# Shaping an antibody interface against YaaA

How can an antibody cover exposed hydrocarbon without stranding the polar groups beside it? This site on the S4 domain-containing protein YaaA, from Thermodesulfobacteriota, mixes nonpolar side chains with glutamates and open loop backbone, which need new partners if they give up their water. All structures and binding effects described here are computed rather than measured, and they may be mistaken.

Target sequence: MKIDTEFIKLDSFLKAVDVVCSGGEAKIIISEGMVSVNGEVELRRGRKLRPGDRVELGGNSFEVE

Starting antibody Fv: VH: EVQLVQSGAEVKKPGSSVKVSCKASGGSFSTHTTSWVRQAPGQGLEWMGGIIPIFDLTNYAQKFQGRVTITADESTSTAYMELSSLRSEDTAVYYCARPEEEKEYLRIWGQGTLVTVSS VL: NFMLTQPHSVSESPGKTVTISCTRSSGSIRASLVYWYQQRPGSAPTTVIYRFDERPSGVPDRFSGSIDSSSNSASLTISGLKTEDEADYYCQSMDISLWAYVFGGGTKLTVL

Modelled complex:
């Protein structure tokens, strides 16, 4: 997924790639430890993602571009 | 505090099905995973699958895919696990487990349900 | 898919310290959360460590968790061993790509 800002927050990213319908849904799966960033589990819904970062969950892999 | 209460022990014949219930008291039910884990006599813990009720999101261990169905009833705060085509090796204690509401990652376990499969 | 490998058994005297390892076979130990469970005979498991190293309320501070990236492992350490600590201990993690939980094989702790 391409971004035109310096960064995107993890919960916003998950909405933008259509994995979740809302920020509340993003909060739940992040807090359950169901999401990794760059190969490490991420618990912060506000994690800043920059170009080159990779997000994995549930058989999906997304790259911030 | 959140407590999980499971249905009672069952004795089943090979080829039949069993449905075990897990009722949550206290805390939010729909926004947390309920996992099902079994333990055969003298063996370790084996994850079967889980559900997050608000998403109707289910995941199953590959070993049980096609034989297990996990559901939830939000109105009664109850999760269910149904295992079909039972065999003698399915004899085990079946547990439900979930995180505690206020400490999102703390897992709370039910008391277990013994399912015995014998002819 | 990965496996979590634990020693089959460990033993130690009361008052001493024991460490139970949990080694991940592929991918980083930091890729997903690690939990530790205690199970006494005839009882349901109970959580003694969550999120790698945090204790639920009611769990004594002599229980601690840690991870070591160089050995790709998590550890449960129990200091000041008491006879009541005699139990089976399981580590558990998640395969995030499958949203599937993975349990270690379990470790029998004997306090003698």
């Amino acid at each position: 997924m391409k971004i035109d800002t310096e960064f995107i927050k993890l919960d916003s990213f998950l909405k933008a790639v259509d994995v979740v319908c809302s920020g509340g849904e993003a909060k739940i799966i992040i807090s359950e430890g169901m999401v990794s960033v760059n190969g490490e589990v991420e618990l912060r819904r506000g994690r800043k993602l920059r170009p080159g970062d990779r997000v994995e969950l549930g058989g999906n892999s997304f790259e911030v571009e | 505090e959140v407590q999980l209460v499971q249905s009672g022990a069952e004795v089943k014949k090979p080829g039949s099905s069993v449905k075990v219930s897990c009722k949550a008291s206290g805390g939010s039910f729909s926004t947390h995973t309920t996992s099902w884990v079994r333990q055969a006599p003298g063996q370790g813990l084996e994850w079967m699958g889980g559900i997050i009720p608000i998403f109707d999101l289910t995941n199953y261990a590959q070993k049980f895919q096609g034989r297990v169905t996990i559901t939830a009833d939000e109105s009664t705060s109850t999760a269910y696990m149904e295992l079909s085509s039972l065999r003698s090796e399915d004899t085990a204690v079946y547990y439900c487990a979930r995180p505690e509401e206020e400490k999102e990652y703390l897992r709370i376990w039910g008391q277990g349900t013994l399912v015995t499969v014998s002819s | 898919n990965f496996m979590l490998t634990q020693p089959h058994s460990v033993s130690e005297s009361p008052g001493k310290t024991v460490t139970i390892s949990c080694t991940r076979s592929s991918g980083s130990i930091r890729a997903s959360l690690v939990y530790w469970y205690q199970q006494r005979p005839g009882s349901a498991p109970t959580t003694v460590i969550y999120r790698f190293d945090e204790r639920p309320s009611g769990v004594p501070d002599r229980f601690s968790g840690s991870i070591d990236s160089s050995s790709n492992s998590a550890s449960l350490t129990i200091s000041g061993l008491k006879t009541e600590d005699e139990a089976d201990y399981y580590c558990q993690s998640m395969d995030i790509s499958l949203w599937a939980y993975v349990f270690g094989g379990g470790t029998k702790l004997t306090v003698l």

The prefixes H: and L: mark the antibody's heavy and light chains, each numbered sequentially, and residues without a prefix belong to the target. Each mutant is made from and compared with the baseline, the best design so far.

## 1. H:Phe55 to His and L:Arg51 to Val

What follows from a more polar ring in CDR-H2 and a short, uncharged side chain in CDR-L2?

The modelled interface deteriorates sharply. In the baseline, H:Phe55 lies against Glu25 and Ile28 of the target helix, and L:Arg51 rests on Leu43. The mutant cannot be placed reliably, so its contacts are unknown. Reduced nonpolar coverage is a plausible cause, but either replacement could be responsible.

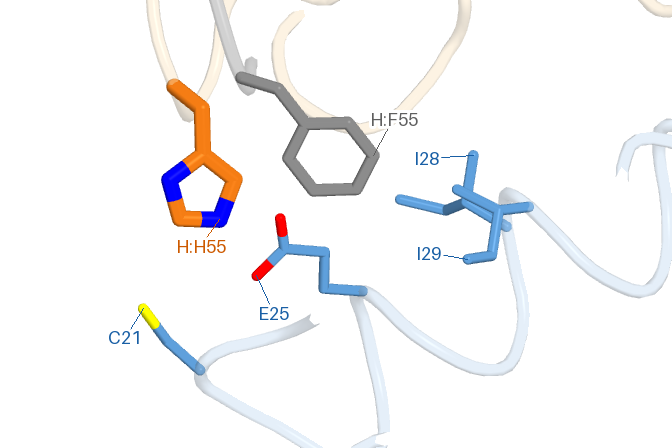
H:Phe55 to His near Cys21, Glu25, Ile28 and Ile29, with the old side chain gray, the new one orange and target residues blue. Dashes in these pictures mark polar contacts in a single prediction; the text counts only contacts that most of the models share.

## 2. H:Lys103 to Gly

Does removing a long, positive side chain from CDR-H3 matter?

The modelled interface is essentially unchanged, and the baseline stays. Neither lysine nor glycine keeps a lasting contact with the target here, which suggests that the charge contributes little.

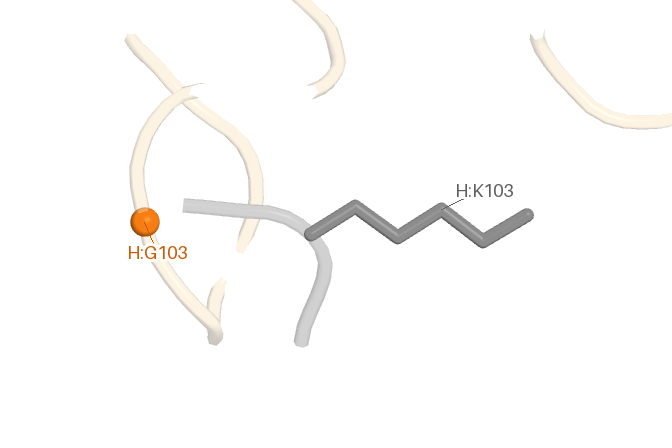
H:Lys103 to Gly, with the old binder laid onto the new pose and no target residue close enough to draw.

## 3. H:Tyr105 to Leu and L:Trp99 to Ile

How do aliphatic side chains compare with the rings in CDR-H3 and CDR-L3?

They are strongly disfavored by the calculation. H:Tyr105 touches Ser31 and Leu43 and hydrogen-bonds to the Ser31 backbone. L:Trp99 covers Met34, Leu57 and Gly58 and hydrogen-bonds to the Met34 backbone. Aliphatic side chains cannot make such bonds, which may be why no dependable pose emerges, though the two losses cannot be separated here.

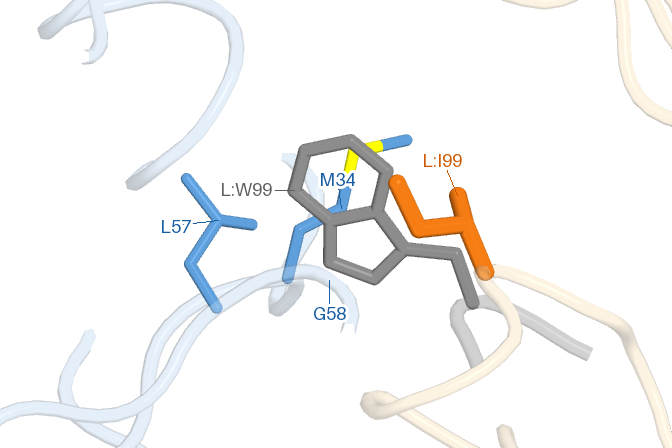
L:Trp99 to Ile beside Met34, Leu57 and Gly58.

## 4. L:Arg51 to Trp and L:Ile96 to Tyr

What if CDR-L2 and CDR-L3 each gain a ring?

A large deterioration of the modelled interface follows. L:Arg51 ordinarily meets Leu43, while L:Ile96 sits among Met34, Val35 and Val41 with its backbone bonded to that of Gly58. The mutant's placement is uncertain. Crowding at either position is a reasonable guess.

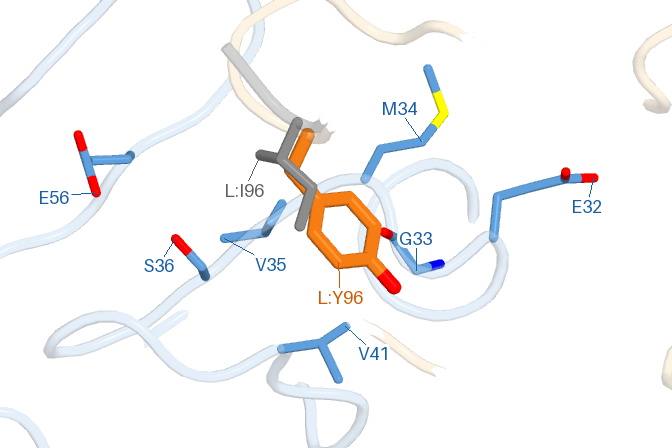
L:Ile96 to Tyr, laid onto the earlier design's pose, near Met34, Val35, Ser36, Val41 and Glu56.

## 5. H:Ile52 to Trp

What does a broad indole do in CDR-H2?

The calculation has no clear preference, so the baseline stands. Isoleucine reaches only Met34, whereas tryptophan also spans Ile28, Ile29 and Glu32. Elsewhere, L:Leu33 gains contact with Gly33 and L:Arg51 bonds to the Ser31 backbone, but the H:Thr33 backbone loses its hydrogen bond to Glu32. The gains and the loss may offset each other.

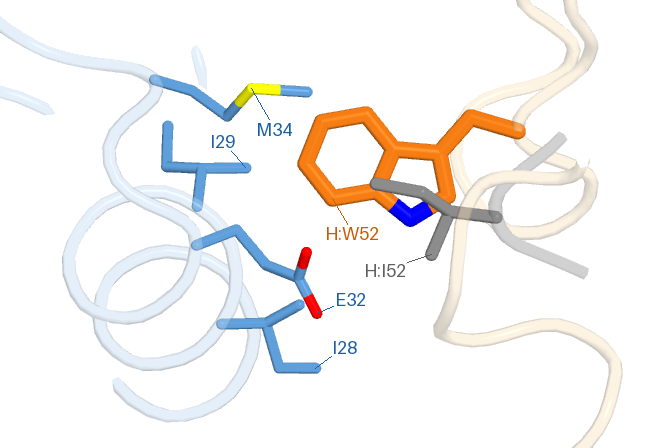
H:Ile52 to Trp with Ile28, Ile29, Glu32 and Met34.

## 6. H:Ile52 to Trp and L:Ser32 to Ala

How does the same indole fare when CDR-L1 also drops a hydroxyl?

The modelled interface improves, and both replacements enter the baseline. H:Trp52 again extends from Met34 across the helix. Glu32 loses its hydrogen bonds with H:Thr33 and gains one with H:His32. Like the serine before it, L:Ala32 only grazes Val41. Comparison with mutant 5 implies that alanine helps, at least alongside tryptophan, but its contacts do not explain how.

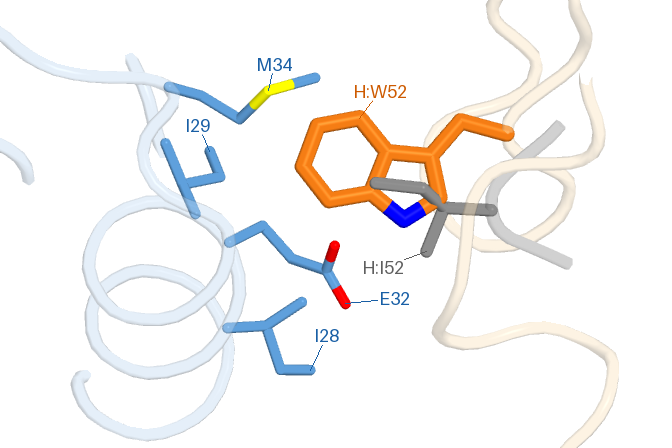
H:Ile52 to Trp in this double mutant, beside Ile28, Ile29, Glu32 and Met34.

## 7. L:Ala31 to Val and L:Trp99 to Tyr

What comes of branching in CDR-L1 and a different aromatic in CDR-L3?

This pair is disfavored by the calculation. L:Ala31 shares a backbone hydrogen bond with Val41, whereas valine merely brushes that region. Tyrosine keeps the Gly58 contact of L:Trp99 but gives up Leu57 and Met34, including the hydrogen bond. L:Ile96 also loses contact with Ser36. Both replacements plausibly carry a cost.

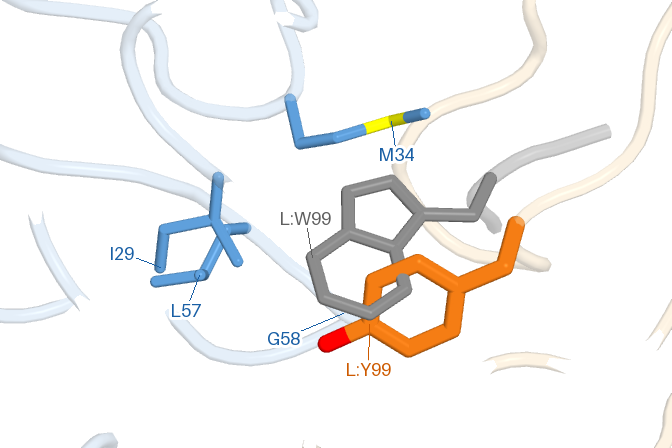
L:Trp99 to Tyr near Ile29, Met34, Leu57 and Gly58.

## 8. H:His32 to Arg and H:Tyr105 to Asn

What is the effect of a positive charge in CDR-H1 and a small amide in CDR-H3?

The modelled interface holds about level, and neither replacement is kept. Arginine turns the histidine's hydrogen bond with Glu32 into a salt bridge. Asparagine bonds to the Ser31 backbone, where tyrosine in this baseline simply leans on Ser31. These polar gains may be cancelled as L:Ala31 loses its bond to Val41 and L:Ile96 leaves Ser36.

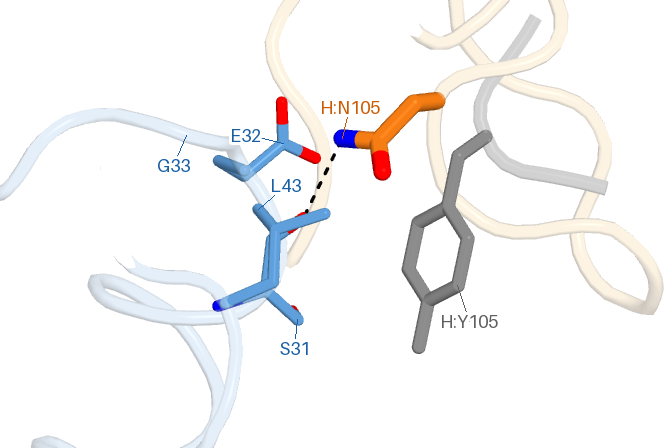
H:Tyr105 to Asn with Ser31, Glu32, Gly33 and Leu43.

## 9. L:Leu33 to Val and L:Leu98 to Val

What happens when leucines in CDR-L1 and CDR-L3 are each shortened by a carbon?

The modelled interface deteriorates. L:Val33 still meets Val41 and Leu43 but no longer reaches Gly33, and L:Val98 loses the leucine's faint touch on Gly59. Backbone bonds from L:Ala31 to Val41 and from L:Ile96 to Gly58 also disappear, as does the latter's contact with Ser36. The trimming seems to unsettle neighboring residues.

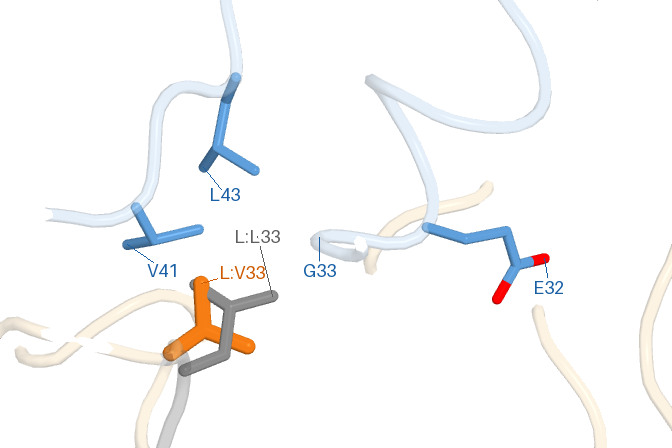
L:Leu33 to Val beside Glu32, Gly33, Val41 and Leu43.

## 10. H:Pro99 to Tyr and L:Ala31 to Lys

How do longer, polar side chains behave in CDR-H3 and CDR-L1?

They are neither favored nor disfavored by the calculation, and the baseline remains. Proline scarcely reaches Glu32, while tyrosine rests against it and bonds to the Ser31 backbone. Lysine preserves the backbone bond with Val41, touches Gly39 and forms a salt bridge with Glu56. H:Thr33 also regains a bond to Glu32. However, H:Trp52 comes away from Ile28 and Ile29, and L:Ile96 from Ser36, so polar contacts appear to be traded for packing.

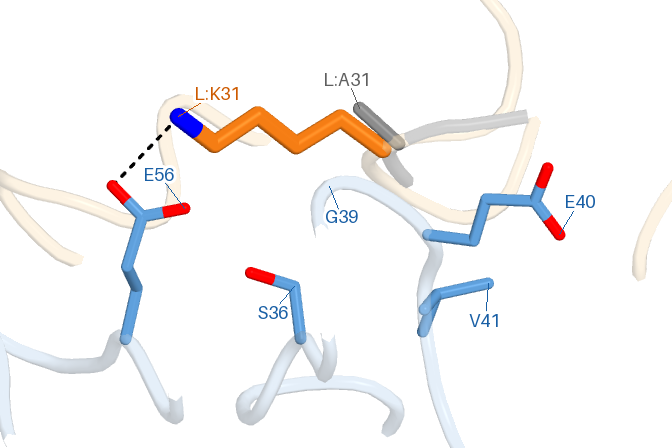
L:Ala31 to Lys among Ser36, Gly39, Glu40, Val41 and Glu56.

## 11. H:Pro99 to Arg

What does arginine alone do at this CDR-H3 position?

The modelled interface comes out much the same, so proline stays. In place of a marginal contact, arginine lies along Glu32, forms a salt bridge with it and hydrogen-bonds to Ser31. Meanwhile H:His32 loses its bond to Glu32, and H:Trp52 again leaves Ile28 and Ile29. Large side chains here seem to compete with their neighbors for the helix.

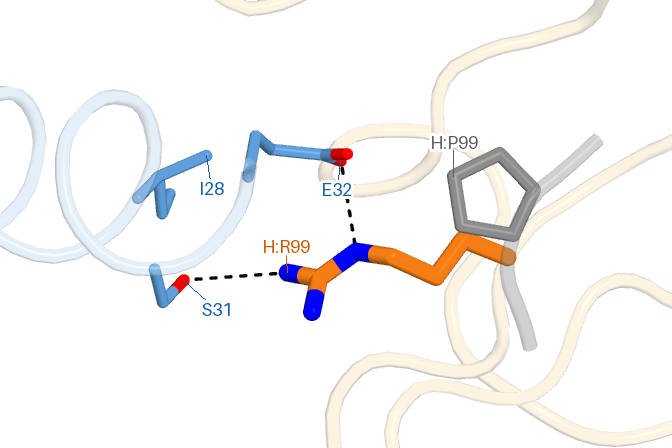
H:Pro99 to Arg near Ile28, Ser31 and Glu32.

## 12. H:Thr33 to Ile and H:Lys103 to Gly

What results from a more hydrophobic CDR-H1 combined with glycine in CDR-H3?

The combination is favored by the calculation and becomes the baseline. H:Thr33 has no stable target contact by this stage, whereas isoleucine settles against Met34. Neither H:Lys103 nor its replacement engages the target steadily, and L:Ile96 loses Ser36. Covering the nonpolar methionine is a likely benefit, since glycine alone makes little difference in mutant 2. That comparison uses an earlier baseline, however, so glycine may contribute too.

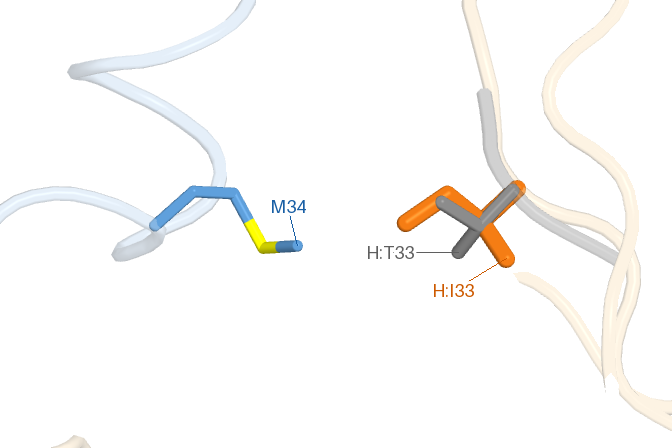
H:Thr33 to Ile next to Met34.

## 13. L:Ile96 to Phe

How does a flat hydrophobic side chain compare with a branched one in CDR-L3?

The modelled interface deteriorates severely. Isoleucine now contacts Met34 and Glu56 and keeps its backbone bond with Gly58. Phenylalanine meets Gly33 and Met34 but forfeits that bond. Hydrogen bonds from L:Ala31 to Val41, L:Ser97 to Gly59 and L:Trp99 to Met34 vanish too. The ring probably pushes the light-chain loops out of register, which would also fit mutant 4.

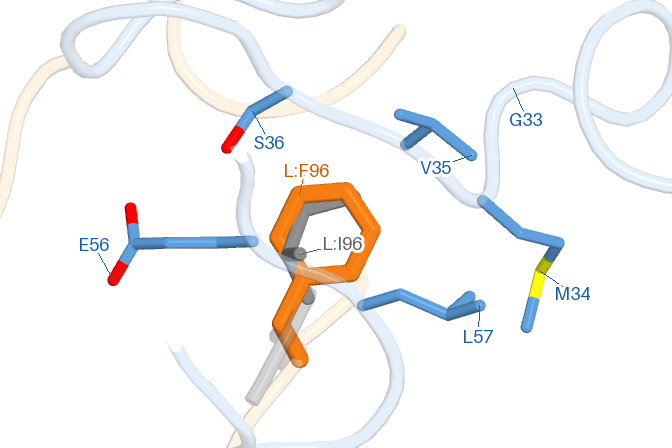
L:Ile96 to Phe with Gly33, Met34, Val35, Ser36, Glu56 and Leu57.

## 14. L:Ala31 to Thr and L:Ala32 to Trp

What if the adjacent alanines in CDR-L1 both grow?

The mutant is heavily disfavored by the calculation. The baseline has L:Ala31 bonded to the Val41 backbone and L:Ala32 just brushing that residue, while the mutant yields no trustworthy pose. Tryptophan may be too bulky. Alternatively, branching near the backbone may ill suit the place of L:Ala31, where valine and threonine appear in disfavored pairs and lysine is tolerated.

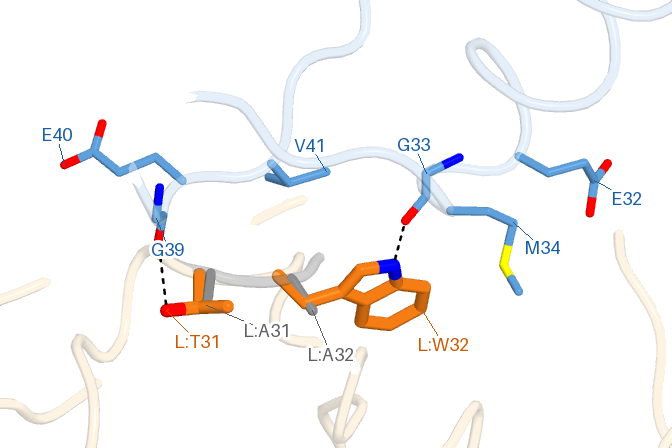
L:Ala31 to Thr and L:Ala32 to Trp near Glu32, Gly33, Met34, Gly39, Glu40 and Val41.

## 15. L:Ser97 to Leu

What does exchanging a small polar side chain for a hydrophobic one do in CDR-L3?

Here the modelled interface deteriorates. Leucine retains serine's backbone bond with Gly59 and adds packing there, but L:Ala31 loses its bond to Val41 and L:Ile96 parts from Glu56. The local gain apparently fails to repay the disturbance nearby.

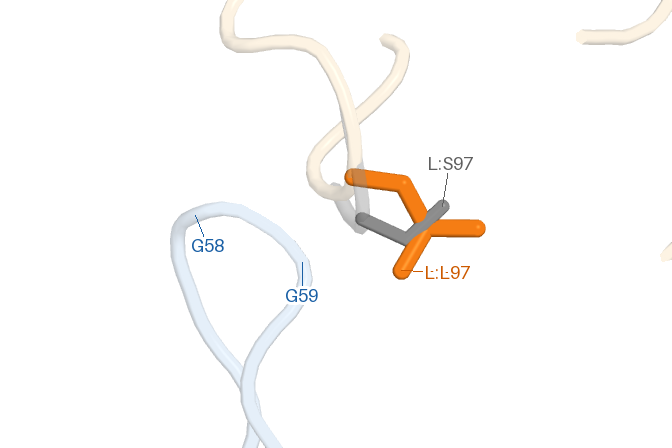
L:Ser97 to Leu beside Gly58 and Gly59.

## 16. H:Tyr105 to Gly

What happens when this CDR-H3 side chain is removed altogether?

The modelled interface improves, and glycine is carried forward. In this baseline tyrosine only skims Glu32, and glycine makes no persistent contact, so contacts at this position do not explain the result. Glycine may let the loop settle differently. The ring's dispensability here also hints that losing L:Trp99 matters more in mutant 3.

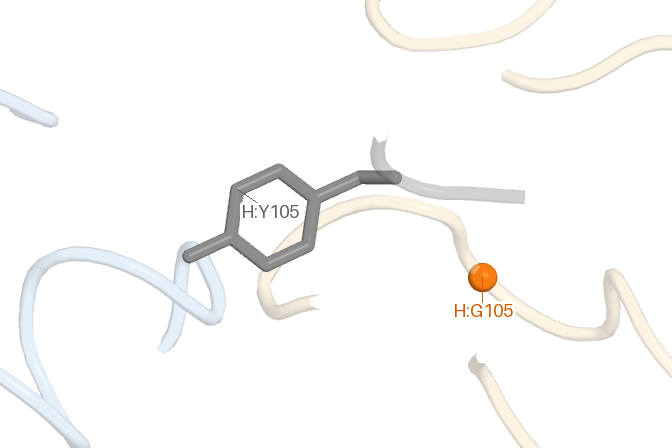
H:Tyr105 to Gly, with the old binder laid onto the new pose and no target residue near enough to show.

## What this target asks of a binder

Mutant 16 is the best design overall and is strongly favored over the start by the calculation. It carries H:Thr33 to Ile, H:Ile52 to Trp, H:Lys103 to Gly, H:Tyr105 to Gly and L:Ser32 to Ala.

Final sequence: VH: EVQLVQSGAEVKKPGSSVKVSCKASGGSFSTHITSWVRQAPGQGLEWMGGIWPIFDLTNYAQKFQGRVTITADESTSTAYMELSSLRSEDTAVYYCARPEEEGEGLRIWGQGTLVTVSS VL: NFMLTQPHSVSESPGKTVTISCTRSSGSIRAALVYWYQQRPGSAPTTVIYRFDERPSGVPDRFSGSIDSSSNSASLTISGLKTEDEADYYCQSMDISLWAYVFGGGTKLTVL

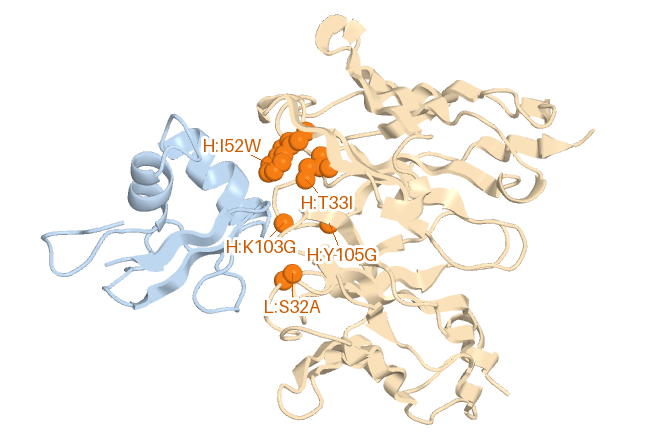
The whole final complex, with the target pale blue, the binder pale orange and side chains that differ from the start as orange spheres.

The predictions favor a nonpolar enclosure for Met34, built from H:Ile33, H:Trp52, L:Met94, L:Ile96 and L:Trp99, whose indole also bonds to the Met34 backbone. Aromatic H:Trp52 and H:Phe55 cover Ile28 and Ile29 on the helix. Hydrophobic L:Leu33 and L:Phe52 cover Val41, with the leucine extending to Gly33 and Leu43.

They also favor preserving the backbone pairing of L:Arg30 and L:Ala31 with Val41, L:Ile96 with Gly58, and L:Ser97 with Gly59. Compact side chains such as L:Ala31, L:Ala32 and L:Ser97 suit this arrangement. Glycines suit CDR-H3, where in the final model the H:Gly103 backbone bonds to Glu32 and H:Glu102 rests against Ser31.

The calculations argue against a ring in place of L:Ile96 or leucine in place of L:Ser97. On the less certain evidence of paired replacements, they also discourage shrinking L:Trp99 or L:Leu33, making H:Phe55 polar, or crowding CDR-L1. New salt bridges to Glu32 or Glu56 bring no net predicted gain in these mutants, each of which gives up existing contacts elsewhere.